# Editing a minibinder against a phage gp6-like head-tail connector protein

Target, the Sphingomonas phage gp6-like head-tail connector protein (possibly one domain of it): MAEPVSVKQLKDQLRLDPSFADEDGYLLDLIVAARRMAEKWTNRTIVGTAPSLPTEDMPIATRAILMLAAHWYDERDASAGPPQSVAALLAPLRHWGV

Starting binder, 92 residues: SSSAEIELFIAQVEIFGSLMKLKGEKDGDKKRVKILNKVIKKYTKEAKKADDEDKKLINSFIKGLKKVIKLVKDGKFTMESFMDAMDDFLQQ

Modelled complex:
């Protein structure tokens, strides 16, 4: 499975010009990091050949990844906003003890 | 505990963001090490006061951060190497 969030989708979330590609590498890094953090928090895999995250839960995970990547892009003063909201959004998806 | 897990997950998120903001900055790697040392000092004190379950969780977090310090000092800090260094945190 590929990354559920694209650089284009993140630019749309951030209201960035889609034709301005100077930051594409940085934006991709934020997306991949956000996906790995979501995997760590849920104890589930989201990408690869046999991800353990159920397909019906992918829209919620995608939203959390977008929120987290956007948080890092816009962060000038650290706050409890998006990181706390991301943890809460992903909590029902956590794999407990199996 | 779930409270400690949430706090440390949020801390990991904010630490990563702070280190990534320093990409390309003058003396960025020195600033990264300073941030990491400050966080390690804070959580070393927290671990001394924590019960056995939370102490294990905090020590796993600190161990990951020490790996990140070495990556930064070796000029090998990337998004991938940070996430790899922190892989043991929250895994059992």
């Amino acid at each position: 499975m590929a990354e559920p969030v694209s650089v284009k989708q993140l630019k749309d979330q951030l209201r960035l010009d889609p034709s301005f590609a100077d930051e594409d590498g940085y934006l991709l890094d934020l997306i991949v990091a956000a996906r790995r953090m979501a995997e760590k928090w849920t104890n589930r895999t989201i990408v690869g050949t046999a991800p353990s995250l159920p397909t019906e839960d992918m829209p919620i995970a995608t939203r959390a990844i977008l929120m987290l990547a956007a948080h890092w892009y816009d962060e000038r003063d650290a706050s409890a906003g998006p990181p706390q909201s991301v943890a809460a959004l992903l909590a029902p998806l956590r794999h407990w003890g199996v | 505990s779930s409270s400690a897990e949430i706090e440390l997950f949020i801390a990991q998120v904010e630490i990563f963001g702070s280190l990534m903001k320093l990409k390309g900055e003058k003396d960025g790697d020195k600033k990264r090490v300073k941030i990491l040392n400050k966080v390690i000092k804070k959580y070393t004190k927290e671990a001394k006061k924590a019960d056995d379950e939370d102490k294990k969780l905090i020590n796993s977090f600190i161990k990951g951060l020490k790996k990140v310090i070495k990556l930064v000092k070796d000029g090998k800090f990337t998004m991938e190497s940070f996430m790899d260094a922190m892989d043991d945190f929250l895994q059992q």

The target site is mostly helical. It offers nonpolar side chains such as Met37, Trp41 and Trp72 alongside charged Arg36, Lys40, Glu75 and Arg94, and the binder meets it with helices 1 and 4. All structures and binding outcomes here are computed, not measured. Each mutant is built on and compared with the baseline, the best design up to that point.

## I6E, Q12F, V13A and M83F

Binder Ile6 rests on target Trp41, Gln12 on Met37 and Lys40, Val13 on Leu68, Trp72 and Pro83, and Met83 on Arg36 and Met37. The way I see it, this set is a large predicted loss for binding, and it is dropped.

Ala13 no longer reaches target Leu68, Phe12 loses Lys40, and both salt bridges to Arg36 disappear. A hollow at position 13, a charge against Trp41 and two bulky rings could each contribute.

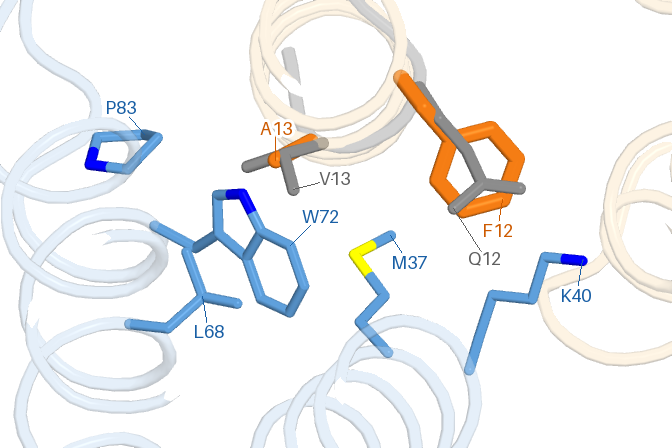
V13A and Q12F near target Met37, Lys40, Leu68, Trp72 and Pro83, with old side chains gray, new ones orange and target residues blue. Here and below, any dashes link polar atoms that lie close in one sampled model; the description keeps to bonds found in a majority of the models.

## M83L

Binder Met83 lies against target Arg36 and Met37. The M83L variant loses predicted affinity and is set aside.

Leu83 keeps both partners and adds target Ala33, while binder Met20 loses Tyr26. Leucine's shape may shift the helices, but the contacts give no clear explanation.

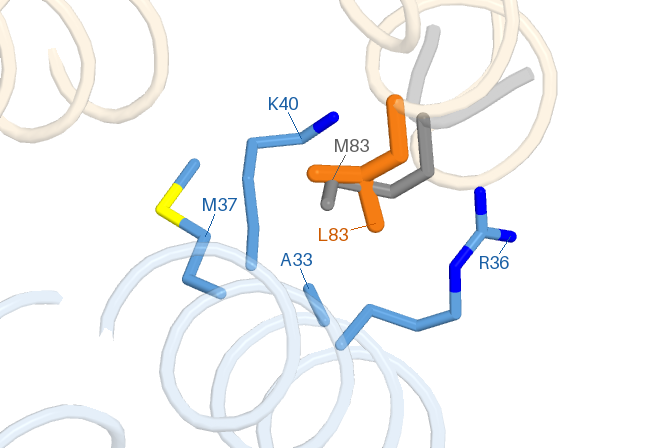
M83L with target Ala33, Arg36, Met37 and Lys40.

## M20I

Binder Met20, in helix 1, touches target Tyr26. For binding to the target, M20I is computed to be favorable, and it enters the baseline.

Ile20 sits on target Trp72 instead, and binder Met79 moves from Val32 and Ala33 to Tyr26 and Leu30. A stiffer, branched side chain probably suits the flat tryptophan ring, while Met79 covers the vacated tyrosine.

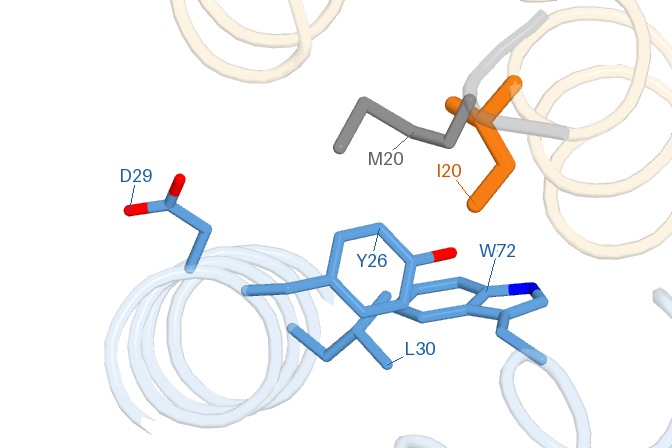
M20I with target Tyr26, Asp29, Leu30 and Trp72.

## E5K, E14K, F16W and E80A

Binder Glu5 touches target Trp41 and forms a salt bridge with Arg94. Glu14 hydrogen-bonds to target His71 near Glu75, Phe16 contacts Ala33, Met37 and Trp72, and Glu80 grazes Arg36. This mutant is worth a look because it severely impairs modelled binding. The baseline stands.

No reliable complex emerges, so new contacts are unknown. Lys5 might repel target Arg94, or Trp16 might overfill its space.

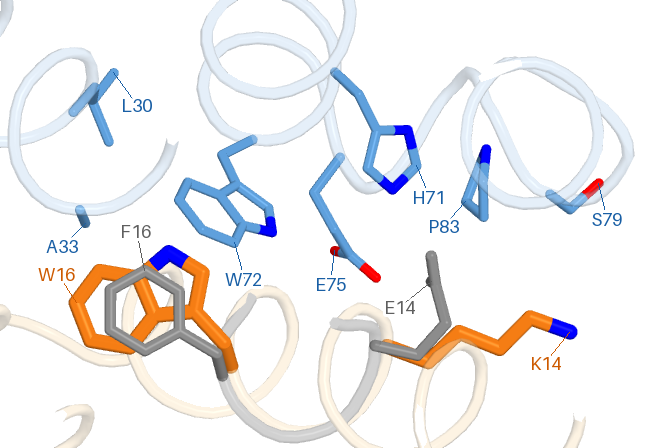
F16W and E14K with target Leu30, Ala33, His71, Trp72, Glu75 and Pro83.

## Q12A, V13Q, M79L and D84E

Binder Gln12 meets target Met37 and Lys40, and Val13 meets Leu68, Trp72 and Pro83. In helix 4, Met79 covers target Tyr26, Asp29 and Leu30, and Asp84 pairs with Arg36. The model says these edits greatly weaken the interface, so none is kept.

The binder's placement is too uncertain to read. One suspect is Gln13, which brings a polar amide into a nonpolar pocket.

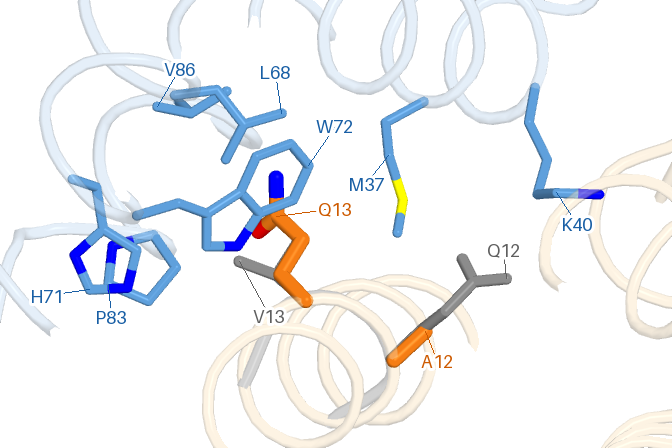
V13Q and Q12A laid onto the baseline's pose, with target Met37, Lys40, Leu68, Trp72 and Pro83.

## E14N

Binder Glu14 hydrogen-bonds to target His71, touches Pro83 and sits near the like charge of Glu75. I read E14N as a non-event for predicted binding, and Glu14 stays.

Asn14 only brushes target His71 and Pro83. Relief from repulsion may offset the lost hydrogen bond, or neither may matter much.

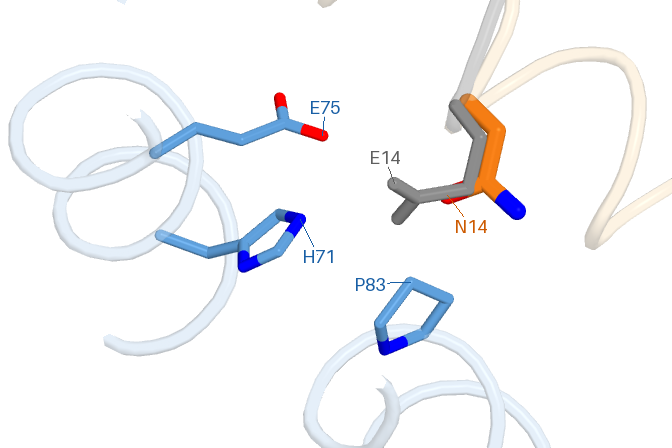
E14N with target His71, Glu75 and Pro83.

## S18A, K23R, D87G and Q91S

Binder Ser18 grazes target Glu75, and Asp87 forms a salt bridge with Arg36. Lys23, in a loop, and Gln91 have no steady partner. This variant gains predicted affinity, and all four edits carry forward.

Arg23 lies on target Tyr26, Gly87 makes a backbone hydrogen bond to Lys40, and Ser91 hydrogen-bonds to Asn43. Ala18 has no lasting contact. Arginine's flat end suits aromatic rings, and smaller residues may let helix 4 settle closer, though no edit can be credited alone.

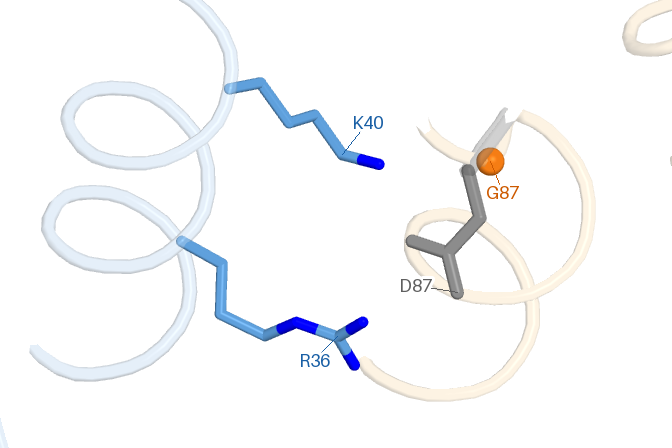
D87G with target Arg36 and Lys40.

## S2R

Binder Ser2, at the start of helix 1, has no stable target contact. The computed verdict on S2R is essentially no effect, and it is not adopted here.

Arg2 reaches target Trp96, and binder Leu90 gains a backbone hydrogen bond to Arg94. These peripheral contacts may be too exposed to add much.

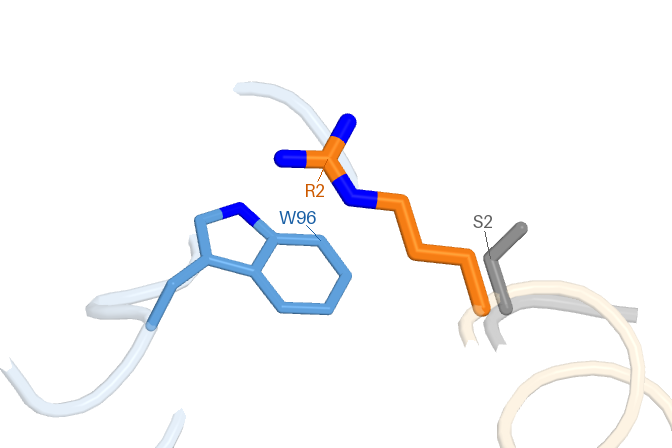
S2R with target Trp96.

## S2R, E5N, Q12T and M83V

Binder Ser2 is free, Glu5 engages target Trp41 and Arg94, and Gln12 touches Met37. Binder Met83 spans target Ala33, Arg36, Met37 and Lys40. This combination deserves a look because it improves modelled binding, and it becomes the baseline.

Asn5 gives up the salt bridge but hydrogen-bonds to target Trp41, and binder Arg2, Asn5 and Ile6 gather on Trp96. Thr12 keeps target Met37, while Val83 keeps Arg36 and Met37. Enclosing the two tryptophans plausibly helps, as may valine's compactness. Since S2R alone changes little, the gain probably needs at least one of the other edits.

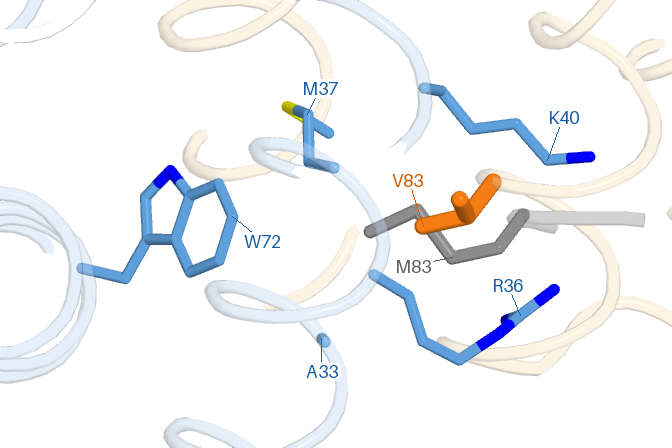
M83V with target Ala33, Arg36, Met37, Lys40 and Trp72.

## R2Y, F9L, T12H and R23M

Binder Phe9 nestles among target Met37, Trp41, Val86, Ala87 and Leu90. Binder Arg2 touches target Trp96, Thr12 touches Met37, and Arg23 touches Tyr26. The model has this set weakening the interface sharply, and it is discarded.

Leu9 retains only target Trp41 and Ala87, Tyr2 moves to Ala91, His12 stays on Met37, and Met23 scarcely reaches Tyr26. An underfilled pocket and the loss of packing around target Trp96 are both likely costs.

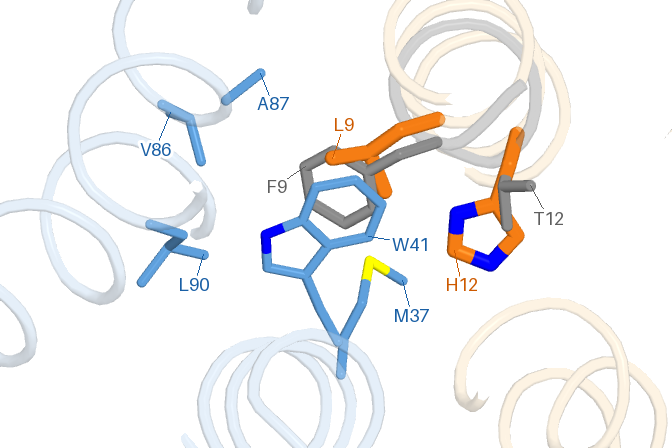
F9L and T12H with target Met37, Trp41, Val86, Ala87 and Leu90.

## R2S, I6L, E14S and L90R

Binder Arg2 and Ile6 share target Trp96, with Ile6 also on Trp41, and Glu14 bonds to His71. The binder's Leu90 rests on target Lys40 and Trp41, with a backbone hydrogen bond to Arg94. As I see it, these edits are a heavy loss for predicted binding, and the baseline holds.

Binder positions 2, 5 and 6 all leave target Trp96, Asn5 loses its bond to Trp41, and Ser14 merely skims Ala78. Arg90 still meets target Lys40 and Trp41, but its positive charge beside the lysine may add to the damage.

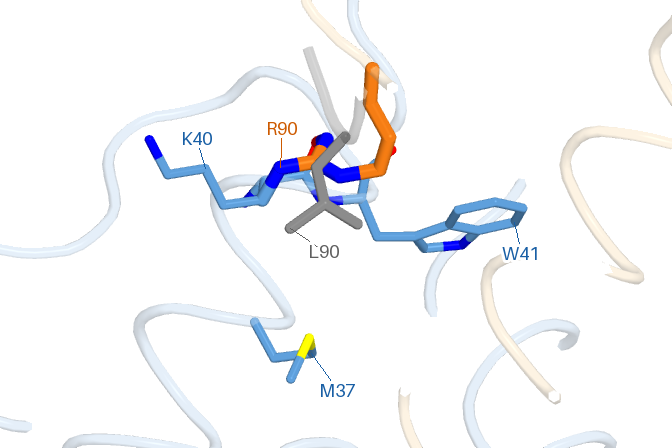
L90R with target Met37, Lys40 and Trp41.

## K21E

Binder Lys21 lightly touches target Glu75 and Arg76. The K21E variant keeps roughly the same predicted affinity and is not retained.

Glu21 just grazes target Arg76. Elsewhere, binder Arg23 gains a hydrogen bond to Tyr26 and Ile6 loses Trp96. With both charges nearby and little contact, position 21 seems indifferent to the reversal.

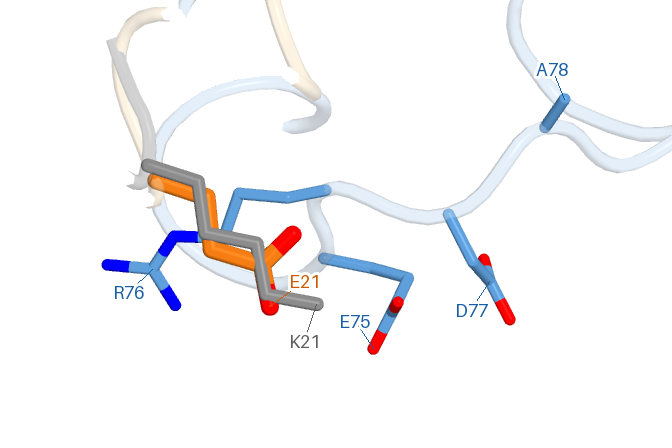
K21E with target Glu75, Arg76, Asp77 and Ala78.

## F9Y, K21R, V83Q and L90T

Binder Phe9 fills the pocket by target Met37 and Trp41, and Lys21 skirts Glu75 and Arg76. Binder Val83 contacts target Arg36 and Met37, while binder Leu90 contacts Lys40, Trp41 and Arg94. Toward the target, this set is predicted to be strongly unfavorable, and it goes no further.

The model finds no dependable arrangement. Three nonpolar interface residues gain polar groups at once, which may be costly to bury.

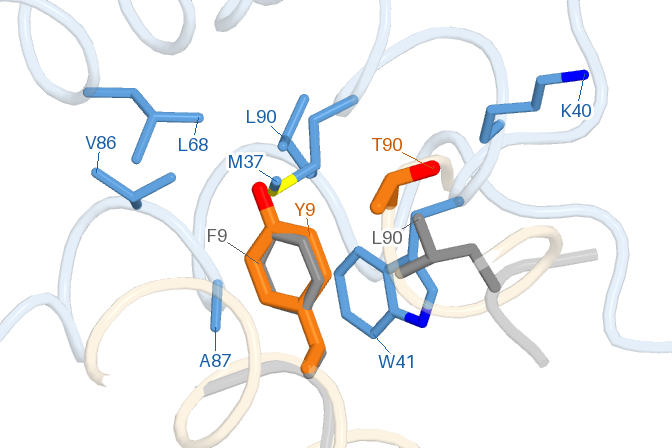
F9Y and L90T laid onto the baseline's pose, with target Met37, Lys40, Trp41, Val86, Ala87 and Leu90.

## E14N, V72A, K73E and Q92S

Binder Glu14 bonds to target His71, and Gln92 brushes Arg94. Binder Val72 and Lys73, in helix 3, make no regular target contact. This mutant is worth noting because it hardly moves modelled binding. The baseline is unchanged.

Asn14 again loses the bond, Ser92 adds a backbone hydrogen bond to target Arg94, and the helix 3 edits stay clear of the interface. These positions appear tolerant.

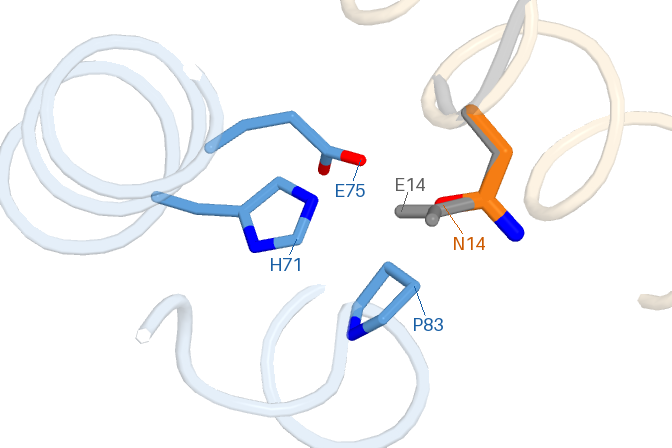
E14N with target His71, Glu75 and Pro83.

## N5D, I6N, F9L and F82N

Binder Asn5 and Ile6 engage target Trp41 and Trp96, Phe9 occupies the adjoining pocket, and Phe82 leans on Met37. The model says these edits badly weaken the interface, and they are left behind.

Asp5 loses the hydrogen bond to target Trp41, Asn6 makes only faint contact, Leu9 misses Val86 and Leu90, and Asn82 leaves Met37. A new salt bridge from binder Asp88 to target Lys40 apparently cannot replace so much nonpolar packing.

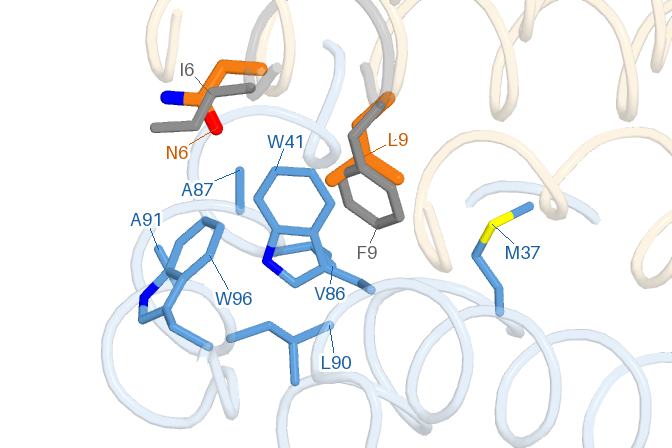
F9L and I6N with target Met37, Trp41, Val86, Ala87, Leu90 and Trp96.

## E14D

Binder Glu14 reaches target His71 and Pro83, close to Glu75. To my eye, E14D makes no real difference to predicted binding, so it is not taken up.

The shorter Asp14 loses the hydrogen bond and only skims target His71 and Pro83. Together with E14N, this suggests the bond adds little net benefit.

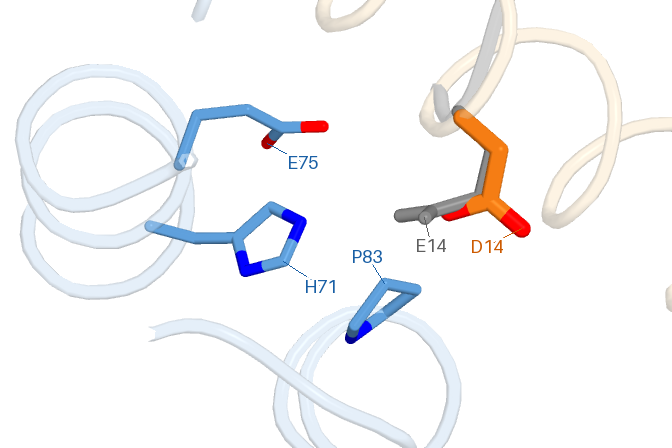
E14D with target His71, Glu75 and Pro83.

## The resulting design and what the target wants

The best design carries S2R, E5N, Q12T, S18A, M20I, K23R, M83V, D87G and Q91S. Its predicted binding is far better than the starting binder's, and its interface is modelled with confidence.

Final binder: SRSANIELFIATVEIFGALIKLRGEKDGDKKRVKILNKVIKKYTKEAKKADDEDKKLINSFIKGLKKVIKLVKDGKFTMESFVDAMGDFLSQ

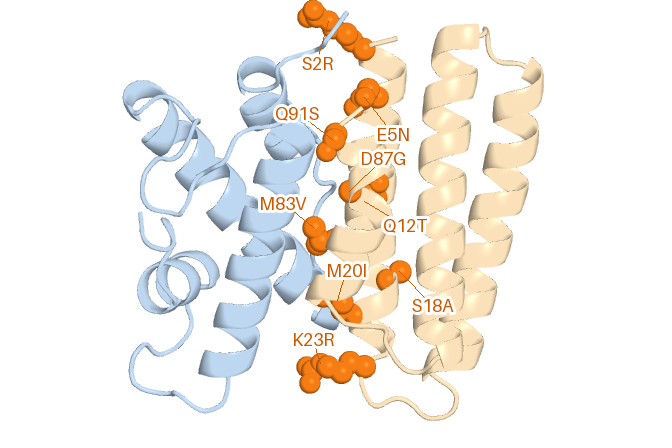
The final complex, with the target pale blue, the binder pale orange and side chains that differ from the start as orange spheres.

The predictions favor a nonpolar stripe along binder helix 1: Ile6 on target Trp41 and Trp96, Phe9 between Met37, Trp41 and Ala87, Ile10 by Pro83, and Val13, Phe16 and Ile20 around Trp72. Of these, only Ile20 is supported by an edit made alone. At the ends of the stripe, they favor Arg2 with a neutral, hydrogen-bonding Asn5 by the target's tryptophans, and Arg23 on target Tyr26.

In binder helix 4, the favored pattern is nonpolar Met79, Phe82, compact Val83 and Leu90 along the target helix from Tyr26 to Trp41, with small residues at 87 and 91. Binder Asp84 keeps a salt bridge to target Arg36, but those from positions 5 and 87 appear expendable. Binder positions 14 and 21 tolerate some changes of charge.

The predictions argue against leucine at binder position 83. They also disfavor shrinking Phe9 or Val13 and putting polar or charged groups at 6, 9, 13, 82 or 90, although those warnings rest on mutants with several edits at once.